Designing a minibinder for methylthioribulose 1-phosphate dehydratase

An isoleucine on a loop near the target's amino terminus stands out in this site, with side chains from two helices of the starting binder resting against it. The target is methylthioribulose 1-phosphate dehydratase from Algiphilus, and the binder is a three-helix protein of 63 residues. All structures here are computed, and every statement about binding rests on prediction rather than measurement.

Target sequence: MGGLRSAPDSSIQELPIVNIAAITDQLISAGHLLHRRGWVPASGGNFSARLASDRLLVTSSGCHKGELSAADFMLVDMQGNAAEDTPRRASAESLLHCAIYRMDASAAAVLHTHSVPATVLSRALEAGVILRDYELLKILDGISTHEISVEIPIFDNDQNMTRLSTVIEEAMRQGRGRHGFLIRGHGLYAWGSSVAEARYRVEALEFLFDCEWQSQLGEARQQ

Starting binder: PPRDYSDAQAAEDREEFRELVREALGSLDGVTPEAFDEGFQAMRAMSDEERMKFLLRVLRAAS

The two are predicted to dock like this:
Amino acid sequence: MGGLRSAPDSSIQELPIVNIAAITDQLISAGHLLHRRGWVPASGGNFSARLASDRLLVTSSGCHKGELSAADFMLVDMQGNAAEDTPRRASAESLLHCAIYRMDASAAAVLHTHSVPATVLSRALEAGVILRDYELLKILDGISTHEISVEIPIFDNDQNMTRLSTVIEEAMRQGRGRHGFLIRGHGLYAWGSSVAEARYRVEALEFLFDCEWQSQLGEARQQ
Amino acid sequence: PPRDYSDAQAAEDREEFRELVREALGSLDGVTPEAFDEGFQAMRAMSDEERMKFLLRVLRAAS
């Protein structure tokens, strides 16, 4: 008798027909915007949105996130398995999206990107990026002042996504990575309670990573 | 808590379904009121799982 349905029937007020169409358009638009910034090169990156407590809409593996159409999305359960009969395949990295959704009940969209500053910082630093005294930190959840330090942890890359997701979930349970995280030599995972909020958090973090990278270059030139 | 499916929600759901059908078919020309209502009731009789799969298939066809 495991895996029970929610007792309250909220589907009457949130008929999926409207949510799926709107959410798909929002993810497509996010892809266009992130592509214009150079953050989803080639087939890099993947996006998801929560449709129900146990259902995700996810970009298919191999598609260009700057050229998305509805044909590039598929349904996935919270274990990363396809939840429909389809020739489409989700990236194994969808397991990292599932981990985020399990660890943050308010998360409704997850965006994974590959930017140069994030990738370089994730290789240059050992434990994480420390973002200190920046105005744009106020875009992140629960932050109302620039006078704060926020860690964006860096996890070592691992092609065994089950193992990597376990590491990330444990870190999040301990209070790390709640504002986002980097995978070393790979990219950023960020999320929000909507596609728009997730995108704003990606934009804020990418601006801050670029600031940190430029500071590193400035320090190197002075040595 | 239990939820009632109000006449207002039914009307809103029906309109949302109308927009989806229009998007998938290009127009509602040739769709009788009876065929539309039958399709709407069939969609509502689906489980949430079946409905999600159906709606995504419609969106893919329209893209």
């Amino acid at each position: 008798m495991g895996g029970l349905r929610s007792a309250p029937d909220s589907s009457i007020q949130e008929l999926p027909i409207v949510n799926i169409a709107a959410i798909t358009d929002q993810l497509i638009s996010a892809g266009h915007l992130l592509h214009r910034r150079g953050w989803v090169p080639a087939s890099g990156g993947n996006f998801s949105a929560r449709l129900a407590s146990d259902r995700l809409l996810v970009t298919s593996s191999g598609c260009h996130k700057g050229e998305l159409s509805a044909a590039d999305f598929m349904l996935v359960d919270m274990q990363g398995n396809a939840a429909e009969d389809t020739p489409r395949r989700a990236s194994a990295e969808s397991l990292l999206h599932c981990a985020i959704y399990r660890m943050d009940a308010s998360a409704a969209a997850v965006l994974h990107t590959h930017s140069v500053p994030a990738t370089v910082l994730s290789r240059a630093l050992e434990a994480g990026v420390i973002l200190r005294d920046y105005e744009l930190l106020k875009i992140l959840d629960g932050i109302s002042t620039h006078e704060i330090s926020v860690e964006i942890p860096i996890f070592d890359n691992d092609q065994n996504m089950t193992r990597l997701s376990t590491v990330i979930e444990e870190a999040m349970r301990q209070g790390r990575g709640r504002h986002g995280f980097l995978i070393r030599g790979h990219g950023l995972y960020a999320w929000g309670s909507s596609v728009a909020e997730a995108r704003y958090r990606v934009e804020a973090l990418e601006f801050l990573f670029d600031c940190e990278w430029q500071s590193q270059l400035g320090e190197a030139r002075q040595q | 808590p239990p939820r009632d499916y109000s006449d207002a929600q039914a009307a809103e759901d029906r309109e949302e379904f109308r927009e989806l059908v229009r998007e998938a078919l290009g127009s509602l020309d040739g769709v009788t009121p009876e065929a539309f209502d039958e399709g709407f009731q069939a969609m509502r009789a689906m489980s949430d799982e079946e409905r999600m799969k159906f709606l995504l298939r419609v969106l893919r066809a329209a893209s």

The binder's first helix lies along the target loop carrying that isoleucine, Ile17. Its third helix covers a hydrophobic patch and forms salt bridges with target Arg55 and Glu84. Each mutant is compared with the parent sequence, meaning the best design so far, and all mutations are in the binder.

What happens on changing glutamine 9 to asparagine, in the first helix?

Result: Predicted affinity is about the same, and the parent sequence stays. Gln9 only grazes target Gln13, and the shorter asparagine has no lasting contact, so there seems little to lose. Binder Met43 gains a contact with target Ile17, without evident benefit.

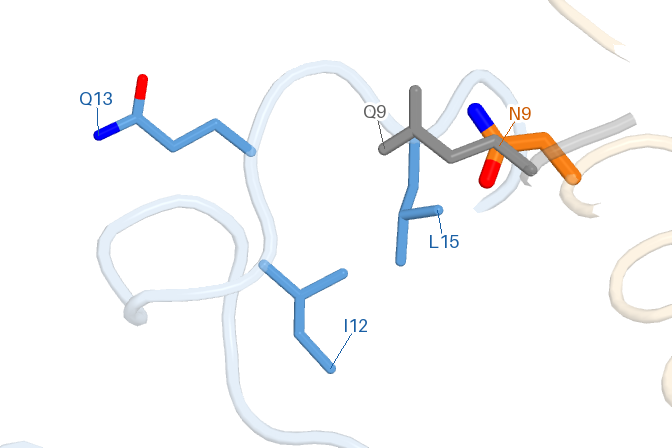
Glutamine 9 (gray) to asparagine (orange), with target Ile12, Gln13 and Leu15 in blue. Each close-up shows one of several predicted models, with close polar atoms joined by dashes; the text follows the consensus of the predictions, so the two can differ.

What is the effect of arginine 51 to serine, in the third helix?

Result: The mutant is predicted to bind more weakly and is set aside. Arg51 lies against target Leu15, whereas the serine mutant cannot be placed reliably on the target. Serine may be too small and polar to replace the carbon-rich stem of arginine.

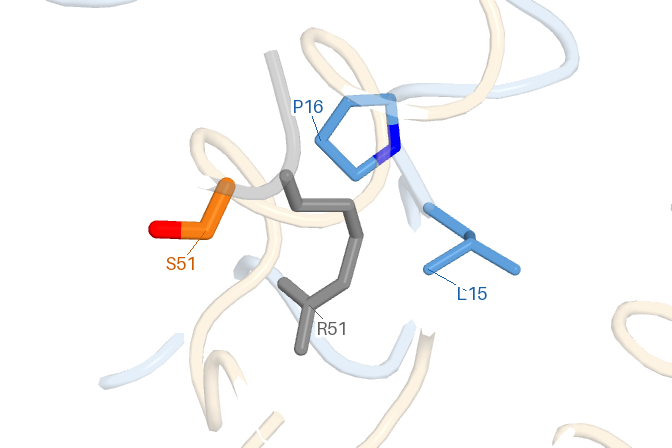
Arginine 51 to serine, with target Leu15 and Pro16.

How does glutamine 9 to valine fare?

Result: This mutation is predicted to be harmless, but it is not kept. The faint contact with target Gln13 goes, and the hydrophobic valine finds no steady partner. Binder Met43 again meets target Ile17.

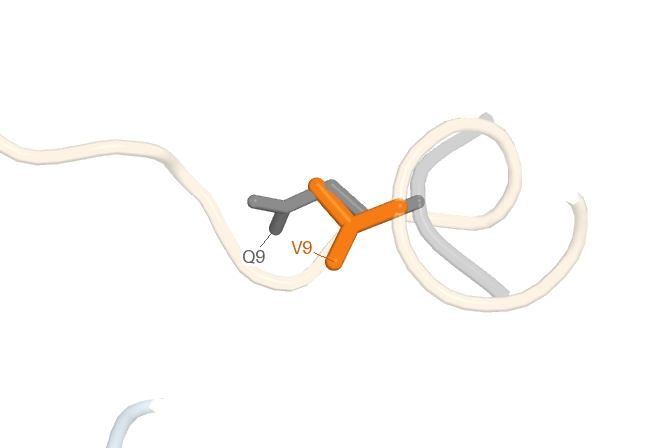
Glutamine 9 to valine, with no target residue near enough to show.

What follows from tyrosine 5 to tryptophan, in the binder's opening loop?

Result: Predicted binding hardly changes, so tyrosine stays. Tyr5 has no stable contact, while the larger tryptophan reaches target Glu14, and binder Met43 settles against target Ile17. Added contacts do not always improve a design.

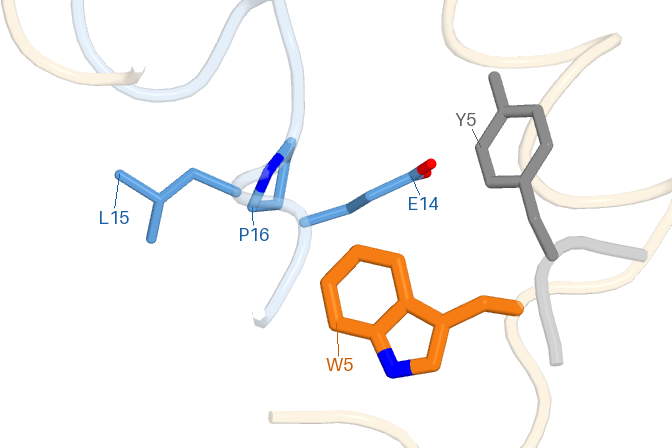
Tyrosine 5 to tryptophan, with target Glu14, Leu15 and Pro16.

What about aspartate 4 to valine, in the same loop?

Result: Predicted affinity holds level, and the parent sequence is retained. Asp4 brushes target Ile12, while valine has no regular partner and the binder shifts position. That light contact appears dispensable.

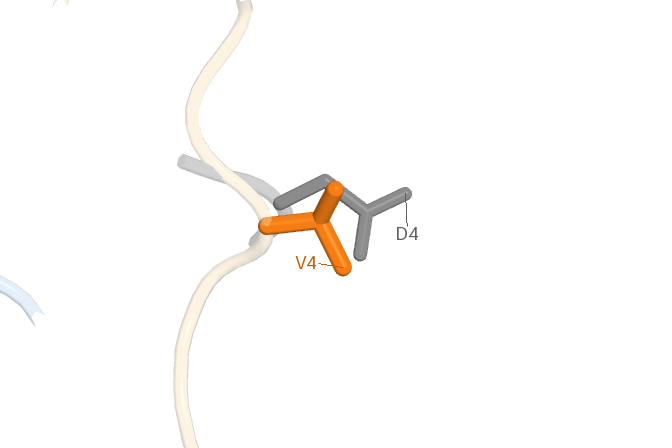
Aspartate 4 to valine, with no target residue close enough to draw.

How does the design respond to arginine 51 to valine?

Result: The mutation is expected to neither help nor hurt, and it is not carried forward. Packing against target Leu15 gives way to a glancing contact with Ile17. The binder shifts, its Glu49 gaining packing against target Arg55 while its Glu16 and Met52 lose target Val18 and Ile20, respectively. Since valine is tolerated and serine is not, some nonpolar bulk may matter more here than charge.

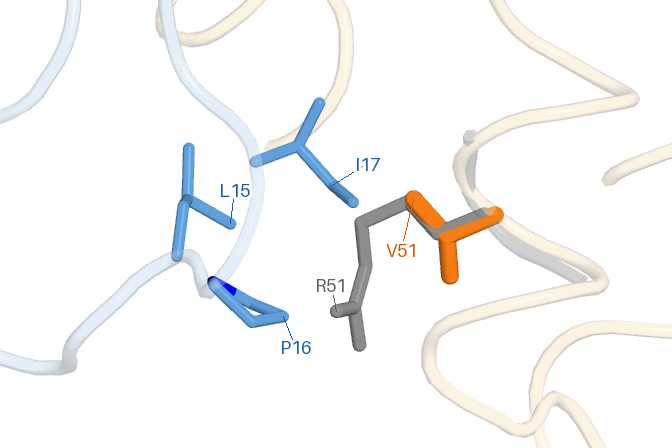
Arginine 51 to valine, with target Leu15, Pro16 and Ile17.

What does arginine 60 to aspartate do, near the end of the third helix?

Result: Predicted affinity decreases, and arginine stays. Arg60 forms a salt bridge with target Glu84, hydrogen bonds to the backbone of Phe73, and rests against Ala71 and the like-charged Arg88. The mutant has no dependable modelled position. A short acid probably cannot replace these contacts and may repel Glu84.

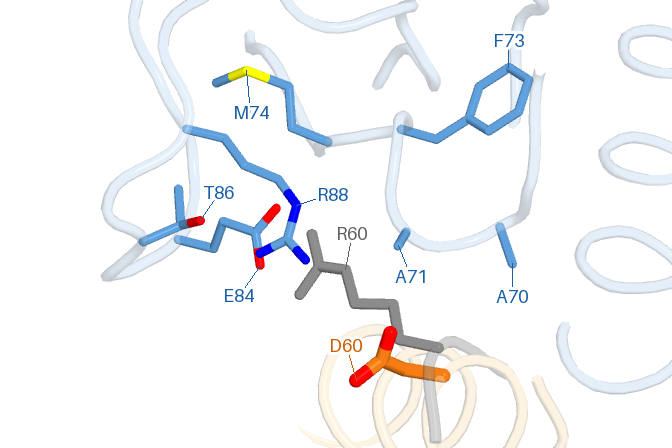
Arginine 60 to aspartate, with target residues including Ala71, Phe73, Glu84 and Arg88.

What comes of leucine 55 to glutamate, in the middle of the third helix?

Result: Predicted binding is stronger, and this mutant becomes the parent sequence. Leu55 sits against target Ile17, while glutamate only skims Ile17 and Ile20. These contacts do not explain the gain.

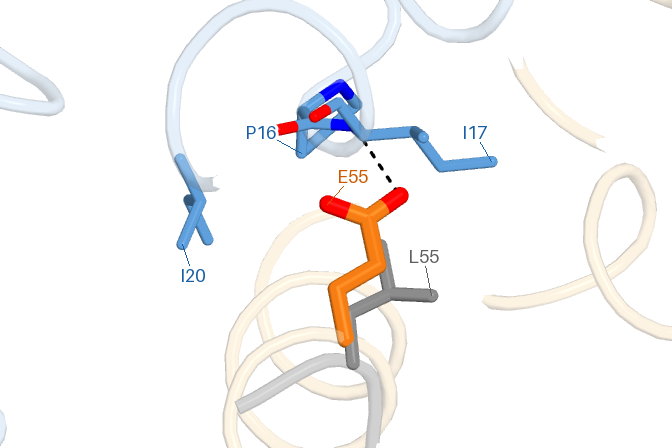
Leucine 55 to glutamate, with target Pro16, Ile17 and Ile20.

What comes of leucine 56 to glutamate, one position along?

Result: Predicted affinity decreases sharply, so leucine stays. Leu56 nestles among target Leu57, Met74 and Leu75, all on strands, and no convincing complex emerges with glutamate. The likely cause is the cost of burying a charge against this hydrophobic patch.

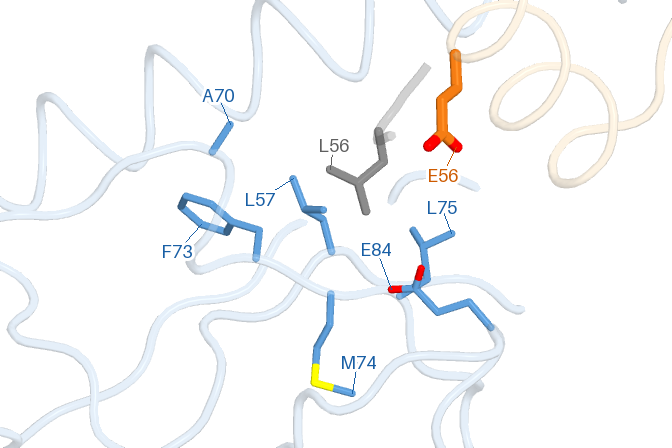
Leucine 56 to glutamate, with target residues including Leu57, Met74 and Leu75.

How does glutamine 9 to serine compare with the parent sequence?

Result: Predicted binding is essentially unchanged, and glutamine remains. Neither residue holds a contact with the target in this comparison. Together with asparagine and valine, serine suggests that this position is tolerant.

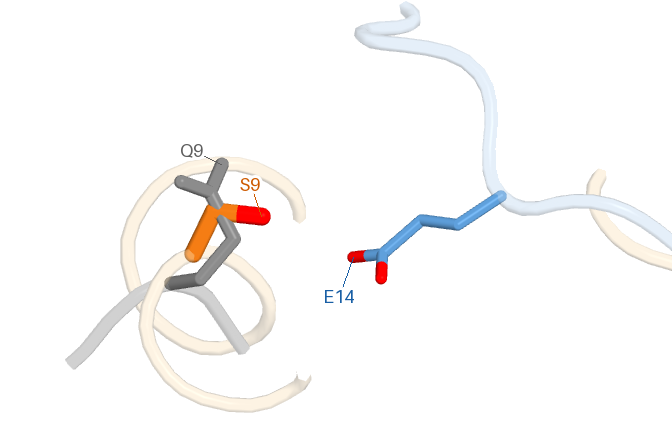
Glutamine 9 to serine, with target Glu14.

What is the effect of arginine 44 to proline, in the second helix?

Result: The mutation is predicted to be harmful and is dropped. Arg44 has no persistent target contact in the parent sequence, so lost contacts offer no explanation, yet the mutant's placement is uncertain. Proline lacks a backbone amide hydrogen and may distort the helix.

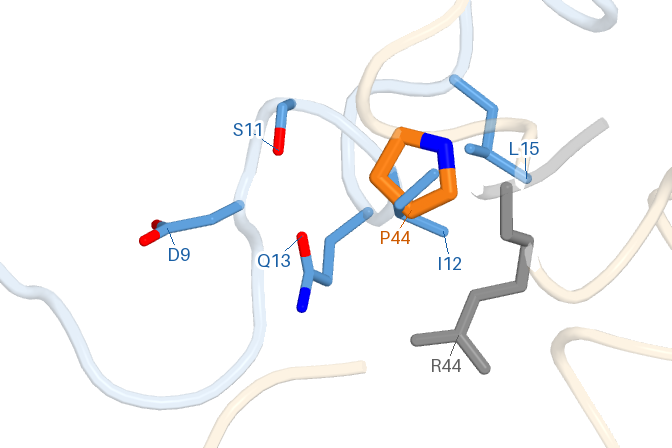
Arginine 44 to proline, with target residues including Ile12, Gln13 and Leu15.

What happens on changing glutamate 55 to aspartate?

Result: Predicted binding is weaker, so glutamate is kept. Glu55 lightly touches target Ile17 and Ile20, while the aspartate mutant has no well-defined fit. Negative charge alone therefore seems insufficient. Glutamate's longer reach or greater preference for helices may account for the difference.

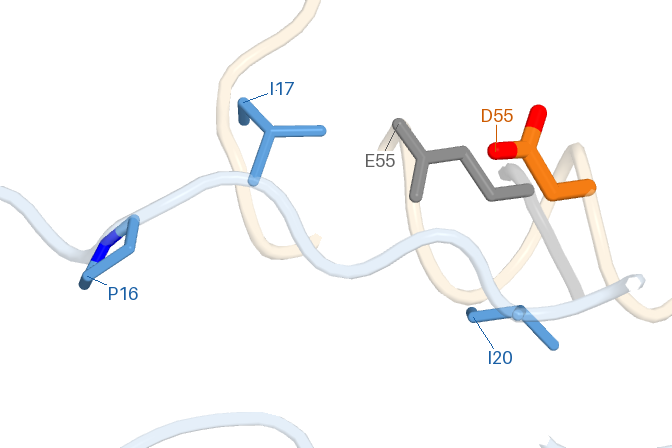
Glutamate 55 to aspartate, with target Pro16, Ile17 and Ile20.

What does arginine 60 to aspartate do now that the parent sequence carries Glu55?

Result: The mutant is predicted to bind far more weakly and is discarded. Arg60 still engages target Glu84 and the Phe73 backbone in the parent sequence, and aspartate again leaves the complex uncertain. A loss in both backgrounds supports a role for these polar contacts.

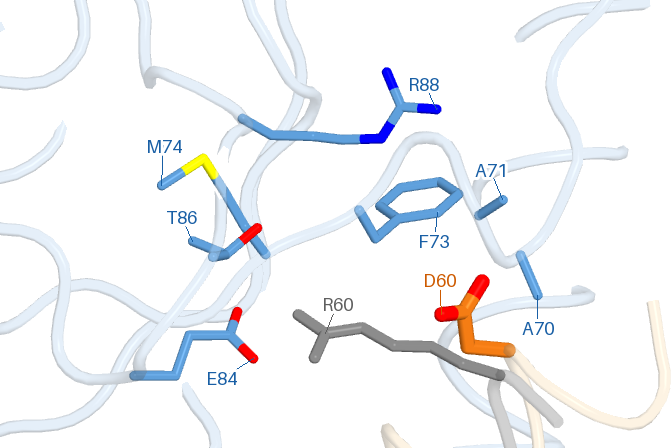
Arginine 60 to aspartate, shown with target residues including Phe73, Glu84 and Arg88.

How does glutamate 23 to arginine fare, in the first helix?

Result: Predicted affinity increases, and Arg23 joins Glu55 in the parent sequence. Glu23 sits near target Asp25, another negative charge, whereas arginine forms a salt bridge with it. Turning repulsion into attraction probably explains the gain, although the binder also shifts and its Glu16 comes to rest against target Asn19.

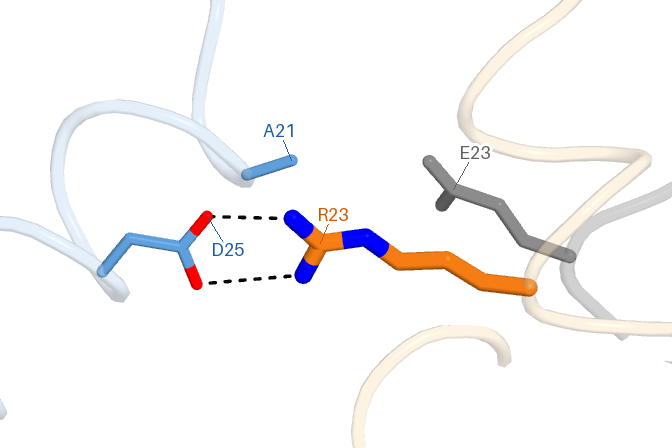
Glutamate 23 to arginine, with target Ala21 and Asp25.

What follows from glutamate 16 to isoleucine, also in the first helix?

Result: The mutant is predicted to bind much more tightly and becomes the parent sequence. Glu16 touches target Asn19 and hydrogen bonds to it. Isoleucine gives up that bond but lies against both Asn19 and Ile17. Elsewhere, binder Asp13 gains a hydrogen bond to the backbone of target Ile17, and binder Glu55 packs against target Ile20 and bonds to its backbone. The branched hydrophobic side chain plausibly seats the loop better, allowing these bonds to form.

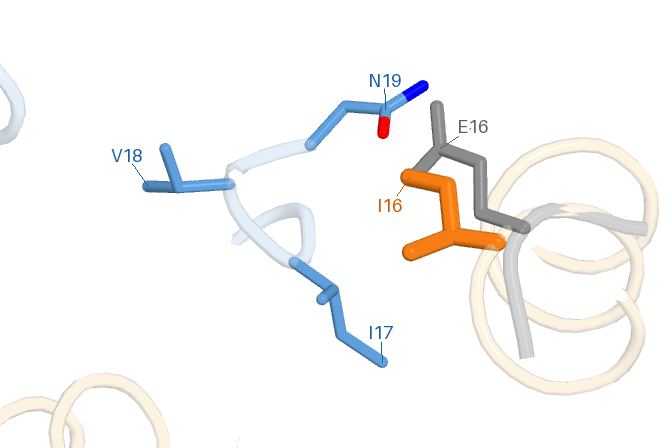
Glutamate 16 to isoleucine, with target Ile17, Val18 and Asn19.

The best design overall combines leucine 55 to glutamate, glutamate 23 to arginine and glutamate 16 to isoleucine. Its predicted binding is far stronger than that of the starting binder, and its interface is modelled with confidence.

Final binder: PPRDYSDAQAAEDREIFRELVRRALGSLDGVTPEAFDEGFQAMRAMSDEERMKFELRVLRAAS

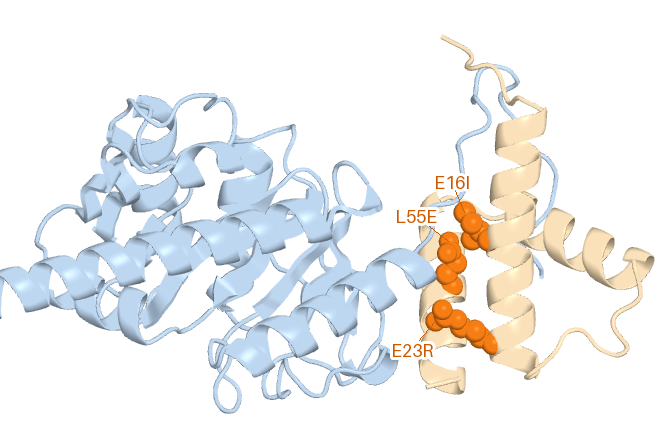
The final complex, with the target in pale blue, the binder in pale orange and the side chains that differ from the start as orange spheres.

Along the target's loop and the adjoining helix, the predictions favor hydrophobic packing supported by backbone hydrogen bonds. Binder Ile16, Met43, Arg44 and Arg51 gather around target Ile17, while binder Asp13, Arg44 and Glu55 bond to the target backbone at Ile17, Leu15 and Ile20, respectively. On the hydrophobic patch, the predictions favor leucine at binder position 56, flanked by Met52 and Leu59, whose roles are untested by mutation. They also favor complementary charges, with binder Arg23 facing target Asp25 and binder Arg60 facing target Glu84.

Binder positions 4, 5 and 9 appear indifferent to the substitutions tried. The changes to avoid, according to the predictions, are an acid at 56 or 60, a return to glutamate at 16 or 23, aspartate at 55, serine at 51 and proline at 44.